# Reading an Antibody Interface on a Thiamine-Binding Protein

The target is the thiamine-binding protein from Lolliginicoccus, and the binder is an antibody Fv, a heavy and a light variable domain. Structures and binding effects alike are computed by a model that judges the interface; nothing here is measured.

Target sequence: MLIAFSVAPSGGAPDDSMSDAVAAAVKVVRESGLPSRTDAMFTTIEGEWDECMAVVKQACDAVGEFGPRVSLVLKADIRPGHHGEIEGKVARVEARLEQR

Starting design: VH: EVQLQESGPSLVKPSQTLSLTCSVTGDSVTSGLWSWIRKFPGNKLEYMGYIFDNGSTDYHPSLKSRISITRDTSKNQYYLQLNSVTTEDTATYYCASSGLRVWGAGTTVTVSS VL: DIVLTQSPATLSVTPGDSVSLSCRASQSVRDLLHWYQQKSHESPRLLIKYASIRASGIPSRFSGSGSGTDFTLSINSVETEDFGMYFCQQSKSDPYTFGGGTKLEIK

Modelled complex:
Amino acid sequence: MLIAFSVAPSGGAPDDSMSDAVAAAVKVVRESGLPSRTDAMFTTIEGEWDECMAVVKQACDAVGEFGPRVSLVLKADIRPGHHGEIEGKVARVEARLEQR
Amino acid sequence: EVQLQESGPSLVKPSQTLSLTCSVTGDSVTSGLWSWIRKFPGNKLEYMGYIFDNGSTDYHPSLKSRISITRDTSKNQYYLQLNSVTTEDTATYYCASSGLRVWGAGTTVTVSS
Amino acid sequence: DIVLTQSPATLSVTPGDSVSLSCRASQSVRDLLHWYQQKSHESPRLLIKYASIRASGIPSRFSGSGSGTDFTLSINSVETEDFGMYFCQQSKSDPYTFGGGTKLEIK
């Protein structure tokens, strides 16, 4: 499955606390070993349900050390038996653009 | 799929520098987190440190003054350098991928005169 | 440093027995506690991540539980291939640390 999520501390944290919280969440994702991609708004991970949800939980816990509240937005694309979807989706779009 | 292999000397003299290489296949050293772990005689494991995908490092505090973890992205390798070794650095050294999911075979290094 | 204390140091069992291995942390690691198996002449193998999530390819007879400071690895109906060393490891605080291990051996 693919999960795209965004996690941030809530409650008016300073900008440098926000950057530290985001860095802590990114470290959690990288340590997981799941295929991942981070852009300006979201982190996307790929894996089985339990391992993806464990990573999301750990990211929320890490961000929670920077403030009293944590805001999570999450979207899941649940496709049993599919793999390599992070890289495959990008590669398919780029190939179509090159064949114009 | 992901495979790691340590290489380097099996014998190092006290006060010298221990240098090890981890060769990675099936994944890129620019993605994730890449670790060094050692196992002492007596089955004690020590997490020595890691290099992160952005090139930043974190080290065990007892090793911080003499350890360096670096990488060469063109060779898809990362390295351990441990300066000023003593007999207490005698161990089996492992490299490992993110989350310690895949370990190398290990290389035994003896520090002896 | 967070100290992980594993008990018992050695556990002697007959194949088919069910066993539990303990790991206790000197302070809370939340659920950032992982379990590894190491057989003779082999590298460590990840069994359980985040206290309770089986790693890919790990048989369902292995399970993990606990959070905070008290963690358990359970093996339901031990098989002959399960004998070896078991280590817990925390990734909550730097430096990451390992427990001293439990040896699972045939009775």

Residues are numbered sequentially along each chain. The prefixes H: and L: mark the binder's heavy and light chains; residues without a prefix belong to the target.

## How the starting design sits

The heavy chain covers the target from Lys27 to Gly33, the end of one helix and the loop after it. H:Leu33 packs on Glu31, H:Tyr50 hydrogen-bonds to Lys27, H:Phe52 packs on Arg30, and H:Asp53 forms a salt bridge with Arg30. In CDR-H3, the side chains of H:Ser98 and H:Arg101 hydrogen-bond to the backbone of Arg30 and Gly33, while H:Gly99 pairs backbone to backbone with Glu31.

The light chain mostly covers a second helix, from Asp50 to Glu65. L:Arg30 and L:Lys92 make salt bridges with acids there, L:Lys49 does so with Glu51, and L:Leu32, L:Tyr50 and L:Ile53 add packing. L:Asp94 and L:Tyr96 reach back to Lys27 and Glu31.

This design is the first template. Each variant is compared with the current template and replaces it only if it ranks higher.

## L:Leu32Arg

What happens when a greasy side chain in CDR-L1 becomes a long, positively charged one?

The variant ranks far lower, and the template stays. L:Leu32 packs on Gln58, but with arginine the model finds no placement it trusts, so no new contacts can be read. A likely reason is that a charge suits this packed spot poorly.

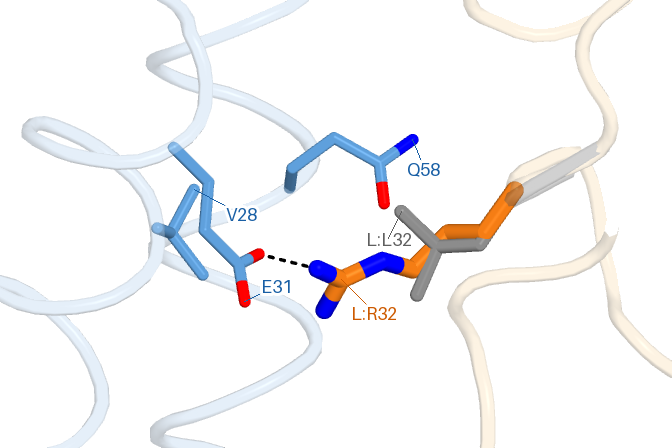
L:Leu32Arg, with the old side chain in gray, the new one in orange and the target's Val28, Glu31 and Gln58 in blue. Here and below, any dashes link polar atoms that lie close in one sampled model; the description keeps to bonds found in a majority of the models.

## H:Gly99Gln/H:Arg101Asn/L:Lys92His/L:Tyr96Arg

Can three CDR-H3 and CDR-L3 contacts with the Glu31–Gly33 stretch, plus one with Glu65, be rebuilt all at once?

The calculation strongly disfavors this variant, so the template is unchanged. The template has H:Gly99 pairing with the backbone of Glu31, H:Arg101 bonding to the backbone of Gly33, L:Lys92 bridging to Glu65, and L:Tyr96 both packing on and hydrogen-bonding to Glu31. None of the replacements has a dependable modelled position. Histidine carries less positive charge than lysine, which may weaken the pull on Glu65, but four replacements share the result.

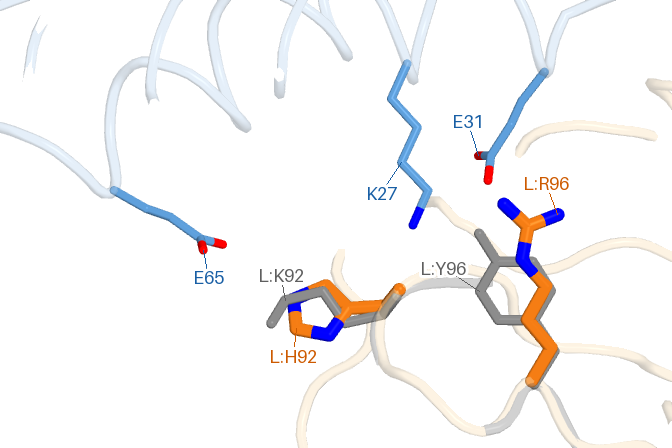
L:Tyr96Arg and L:Lys92His laid onto the template's pose, with the target's Lys27, Glu31 and Glu65.

## H:Leu33Ala/L:Ile53Leu

What if one aliphatic side chain shrinks in CDR-H1 while another merely changes shape in CDR-L2?

This pair is predicted to be severely damaging and is not kept. H:Leu33 packs on Glu31, and L:Ile53 packs on Asp50 and Glu51; the model places neither replacement with confidence. Alanine offers much less surface than leucine, a plausible cause, though the pair cannot show which replacement does the harm.

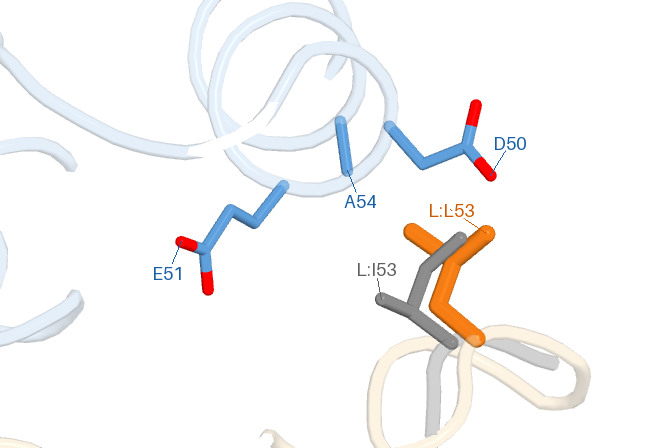
L:Ile53Leu laid onto the template's pose, with the target's Asp50, Glu51 and Ala54.

## H:Ser31Phe

H:Ser31, in CDR-H1, has no steady contact with the target. What does a large aromatic ring do there?

The variant ranks higher and becomes the new template. The phenylalanine itself only grazes Arg30. Around it, H:Arg101 exchanges its bond to the backbone of Gly33 for one to the backbone of Ser32 and gains a salt bridge with Glu51, while L:Lys49 gives up its own salt bridge with Glu51 and packs on Ser32. The ring's added surface may help, but so slight a contact does not fully explain the gain.

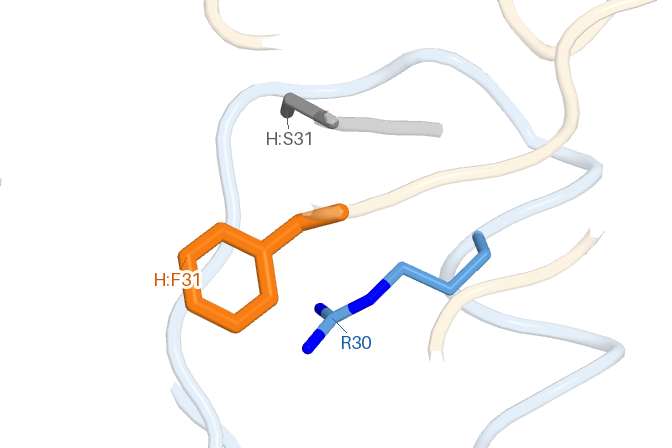
H:Ser31Phe, with the target's Arg30.

## H:Leu33Ile

Does it matter which of two equally sized aliphatic side chains fills this CDR-H1 position?

Hardly: the variant performs about as well as the template in silico, and the template is retained. Isoleucine still packs on Glu31 and adds Arg30, which H:Phe31 now packs on too. Against that, H:Phe52 loses its packing on Lys27 and H:Asp53 its packing on Arg30. Similar size and greasiness probably account for the near tie.

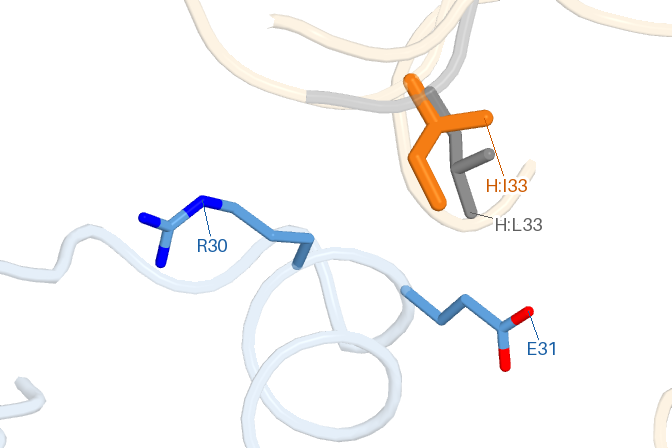
H:Leu33Ile, the template laid onto the variant's pose, with the target's Arg30 and Glu31.

## H:Tyr50Trp/L:Arg30Tyr/L:Arg54Phe/L:Asp94Leu

Can larger or greasier side chains stand in for polar and charged ones across three CDRs?

The complex is predicted to be strongly destabilized, and the template carries on. H:Tyr50 hydrogen-bonds to Lys27, L:Arg30 pairs with Asp61 and L:Asp94 with Lys27; L:Arg54 has no steady contact to lose. No replacement settles into a reliable position. The variant removes two charges that face opposite charges on the target, a reasonable suspect, but the blame cannot be divided.

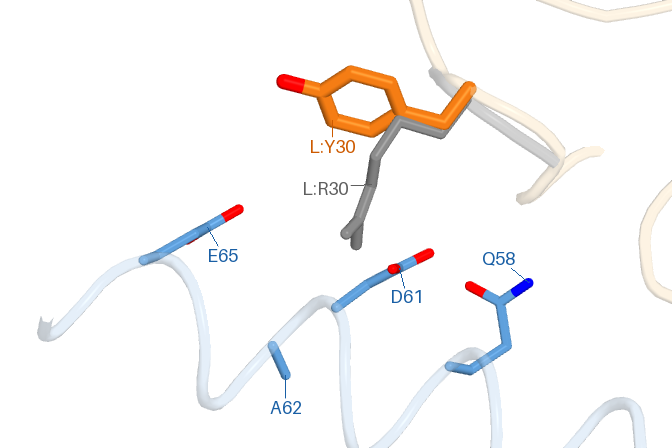
L:Arg30Tyr laid onto the template's pose, with the target's Gln58, Asp61, Ala62 and Glu65.

## H:Tyr50Trp/H:Asp53Lys/H:Ser98Thr/L:Lys92Pro

What follows if an acid facing Arg30 turns into a base, alongside three other replacements?

The variant ranks far below the template, which remains in place. H:Asp53 packs on and bridges to Arg30, H:Tyr50 hydrogen-bonds to Lys27, L:Lys92 bridges to Glu65, and H:Ser98 lightly touches Arg30, Glu31 and Gly33. The model commits to no position for any replacement. Lysine at H:53 would bring like charge toward Arg30, which may contribute, although nothing isolates it.

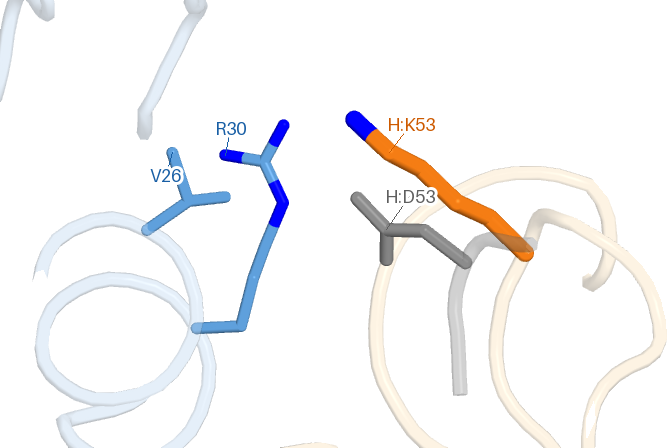
H:Asp53Lys laid onto the template's pose, with the target's Val26 and Arg30.

## H:Asp58Val/L:Ile53Leu

Can a variant matter when one of its two replacements lies away from any steady target contact?

It can: this pair is favored by the calculation and becomes the template. H:58, in CDR-H2, has no steady contact before or after. L:Leu53 keeps its packing on Asp50 and Glu51 but drops Ala54, and L:Tyr50 stops packing on Ser32. The listed contacts thin out rather than grow, so they do not explain the gain, and neither replacement can claim it.

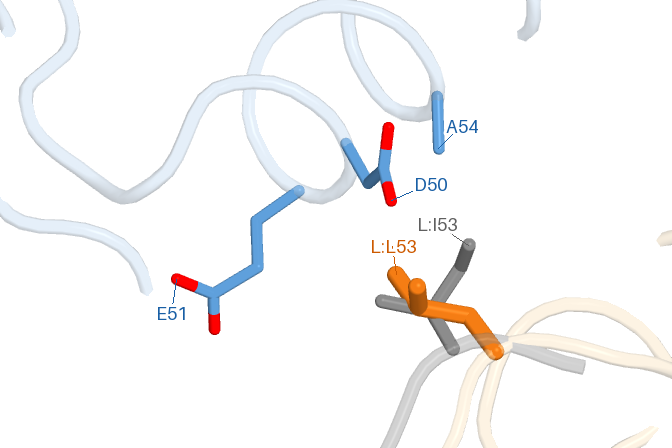
L:Ile53Leu, with the target's Asp50, Glu51 and Ala54.

## L:Tyr50Met

What does CDR-L2 lose or gain when an aromatic side chain becomes a flexible, greasy one?

Alone on this template, the replacement ranks lower and is set aside. Methionine still packs on Ala54 and Val55 but no longer on Gln58. Elsewhere, H:Phe52 loses Lys27 and L:Leu53 loses Glu51, while L:Asp31 gains a hydrogen bond to Gln58 and moves out of its close approach to Asp61. H:Phe31 also gains packing on Arg37, and L:Lys49 on Glu51. With losses and gains so mixed, the contacts give no clear reason.

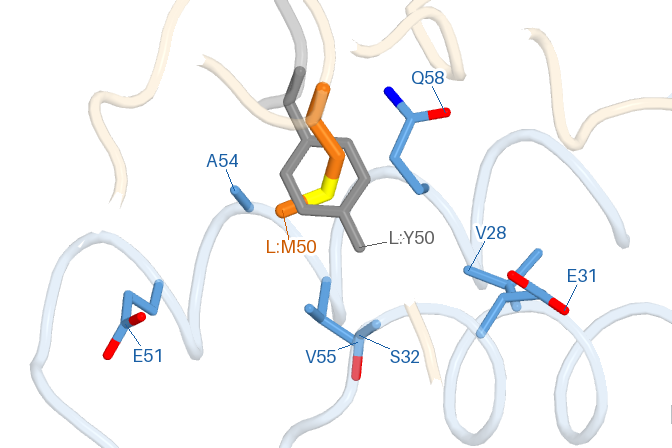
L:Tyr50Met, with the target's Val28, Glu31, Ser32, Glu51, Ala54, Val55 and Gln58.

## H:Leu33Asp/H:Ser98Ala/L:Asp31Ser/L:His34Glu

How does the interface respond when two new acids arrive and one leaves?

Very poorly in silico: the variant ranks far lower, and the template holds. H:Leu33 packs on Glu31, which H:Ser98 and L:His34 also brush; L:Asp31 bridges to Lys57 but sits near the like-charged Asp61. No confident placement emerges for the replacements. New acids near Glu31 could well repel it, though the four replacements are not separated.

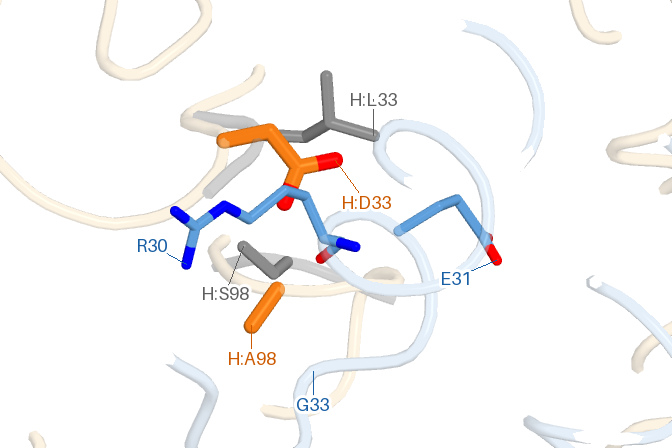
H:Leu33Asp and H:Ser98Ala laid onto the template's pose, with the target's Arg30, Glu31 and Gly33.

## H:Phe52Ser/L:Lys49Ala

What remains if an aromatic ring in CDR-H2 and a framework lysine are both cut down to small side chains?

The variant underperforms the template and is dropped. H:Phe52 packs on Lys27 and Arg30, and L:Lys49 bridges to Glu31 and packs on Ser32. Serine and alanine keep no steady contact at all. Lost surface and lost charge fit the lower rank, without showing which counts more.

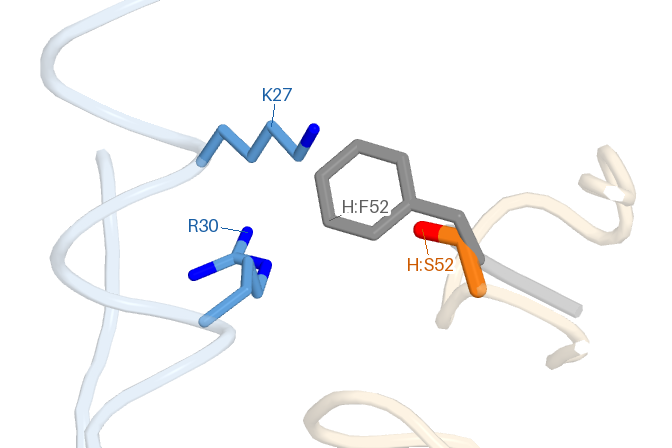
H:Phe52Ser, with the target's Lys27 and Arg30.

## H:Leu33Ile/H:Asp53Glu/L:Asp31Glu/L:Tyr50Met

Two of these replacements have been seen alone. What do they do together with two acids that are each lengthened?

The group is predicted to be advantageous, and all four replacements enter the template. H:Ile33 packs on Lys27 and Glu31, and H:Glu53 keeps the salt bridge with Arg30. L:Glu31 gives up both the bridge to Lys57 and the closeness to Asp61, now only grazing Gln58; L:Met50 keeps Ala54 and Val55 without Gln58. H:Tyr50 gains packing on Lys27, and H:Phe52 trades Arg30 for Val26. The backbone pairing of H:Gly99 with Glu31 and the bond from H:Arg101 to the backbone of Ser32 disappear. Easing the repulsion near Asp61 may help, but the gain belongs to the group.

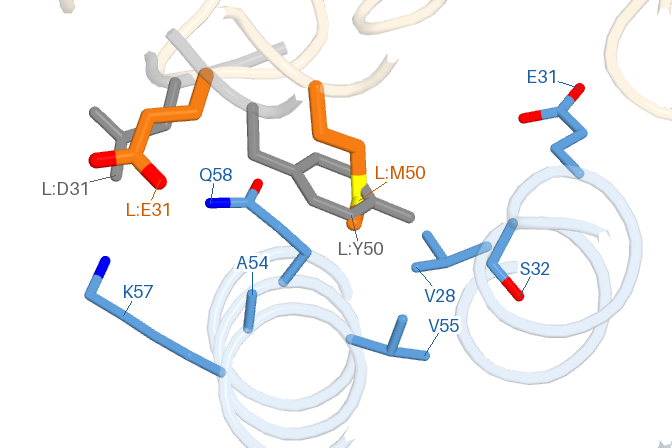
L:Tyr50Met and L:Asp31Glu, with the target's Val28, Glu31, Ser32, Ala54, Val55, Lys57 and Gln58.

## H:Arg101Lys/L:Arg30Leu/L:Leu32Ile/L:Leu53Ser

Can four contact residues be swapped for smaller or less polar relatives?

The calculation disfavors this by a wide margin, and the template is kept. H:Arg101 loses its bond to the backbone of Arg30, and lysine just skims Gly33. L:Leu30 still packs on Asp61 but lacks the bridges to Asp61 and Glu65 and the bond to Gln58. L:Ile32 no longer packs on Gln58, L:Ser53 has no steady contact, and L:Met50 loses Val55. New contacts from L:Ser91 to Glu31 and L:Lys92 to Glu65 do not compensate. Losing the positive charge at L:30 is a likely contributor, not a proven one.

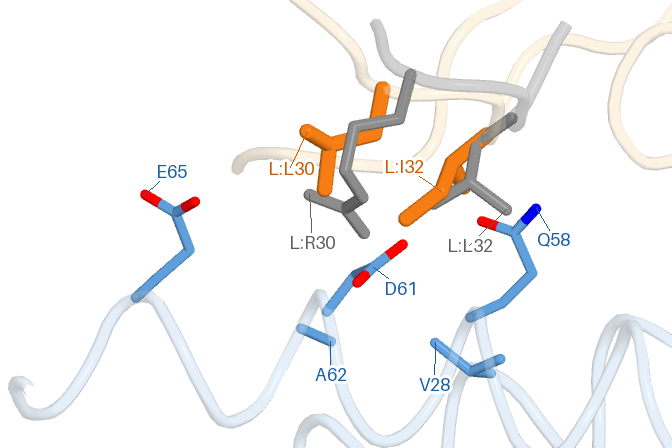
L:Arg30Leu and L:Leu32Ile, with the target's Val28, Gln58, Asp61, Ala62 and Glu65.

## H:Tyr50Asn

If a polar group stays but the aromatic ring goes, does this CDR-H2 position still work?

Less well: the variant ranks lower, and the template stands. H:Tyr50 both packs on and hydrogen-bonds to Lys27, whereas asparagine makes no steady contact. H:Ile33 picks up packing on Arg30, which is not enough. As the only replacement, it points to the tyrosine itself, probably because asparagine is smaller and has no ring.

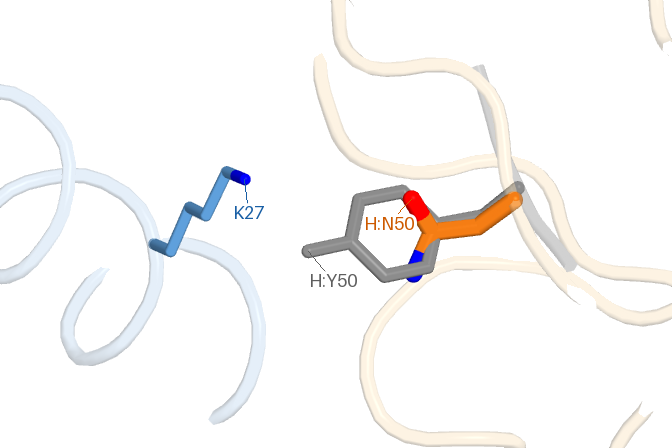
H:Tyr50Asn, with the target's Lys27.

## L:Glu31Tyr/L:Met50Val

Does a new aromatic contact in CDR-L1 make up for a smaller side chain in CDR-L2?

Not here: the pair is predicted to destabilize the complex, so the template is unaltered. L:Tyr31 does better than the grazing L:Glu31, packing on Gln58 and bonding to Asp61. Yet L:Val50 loses Ala54 and Val55, L:Arg30 stops packing on Asp61, L:Leu32 leaves Gln58, and L:Lys49 loses its bridge to Glu51. H:Phe52 gains Ala23, and H:Arg101 a bond to the backbone of Glu31. Valine's smaller size may cost packing, but the two effects are not separated.

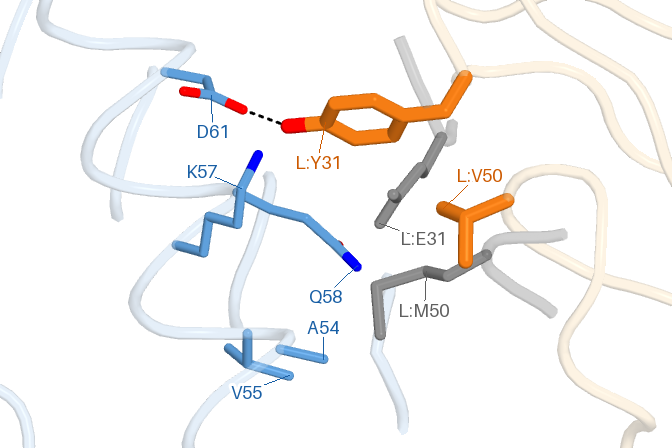
L:Glu31Tyr and L:Met50Val, with the target's Ala54, Val55, Lys57, Gln58 and Asp61.

## The best design overall

The last template is the best design, predicted to rank far above the start. It carries H:Ser31Phe, H:Leu33Ile, H:Asp53Glu, H:Asp58Val, L:Asp31Glu, L:Tyr50Met and L:Ile53Leu.

Final design: VH: EVQLQESGPSLVKPSQTLSLTCSVTGDSVTFGIWSWIRKFPGNKLEYMGYIFENGSTVYHPSLKSRISITRDTSKNQYYLQLNSVTTEDTATYYCASSGLRVWGAGTTVTVSS VL: DIVLTQSPATLSVTPGDSVSLSCRASQSVRELLHWYQQKSHESPRLLIKMASLRASGIPSRFSGSGSGTDFTLSINSVETEDFGMYFCQQSKSDPYTFGGGTKLEIK

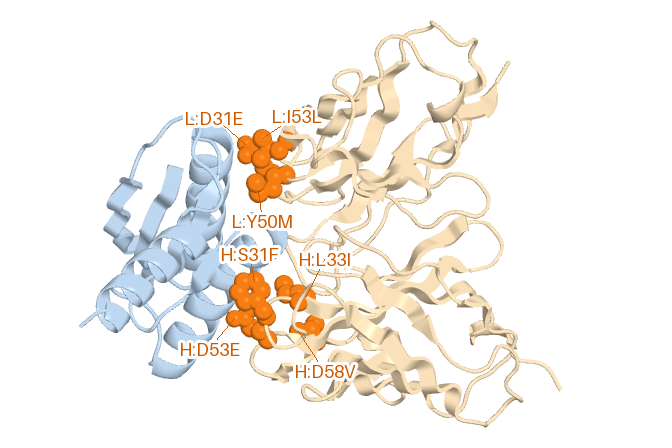
The whole final complex, target in pale blue and binder in pale orange, with the side chains that differ from the start as orange spheres.

## What this target wants from a binder

The predictions favor matching charge to charge. Toward Arg30, H:53 works as either acid. Toward Asp61 and Glu65, L:Arg30 and L:Lys92 supply positive charge; every variant that removes either one ranks far lower, though always in company. L:Asp94 facing Lys27 follows the same pattern, on a single grouped test.

On the heavy chain, H:Tyr50 is the clearest need, since asparagine alone lowers the rank. An aromatic ring at H:31 is favored on its own. H:52 appears to want its phenylalanine, and H:33 accepts leucine or isoleucine, while alanine and aspartate appear only in losing groups. H:Ser98, H:Gly99 and H:Arg101 are best left alone, as every group that alters them fares badly.

On the light chain, L:32 wants leucine: arginine alone is very damaging. L:53 suits isoleucine or leucine. L:50 depends on context, because methionine loses alone yet belongs to a winning group. L:31 is unsettled.

The main things to avoid are a charge in a greasy contact, a charge facing its like, and shrinking a side chain that packs. Contacts also have limits as a guide: some predicted gains, such as that of H:Asp58Val/L:Ile53Leu, arrive without any contact to explain them.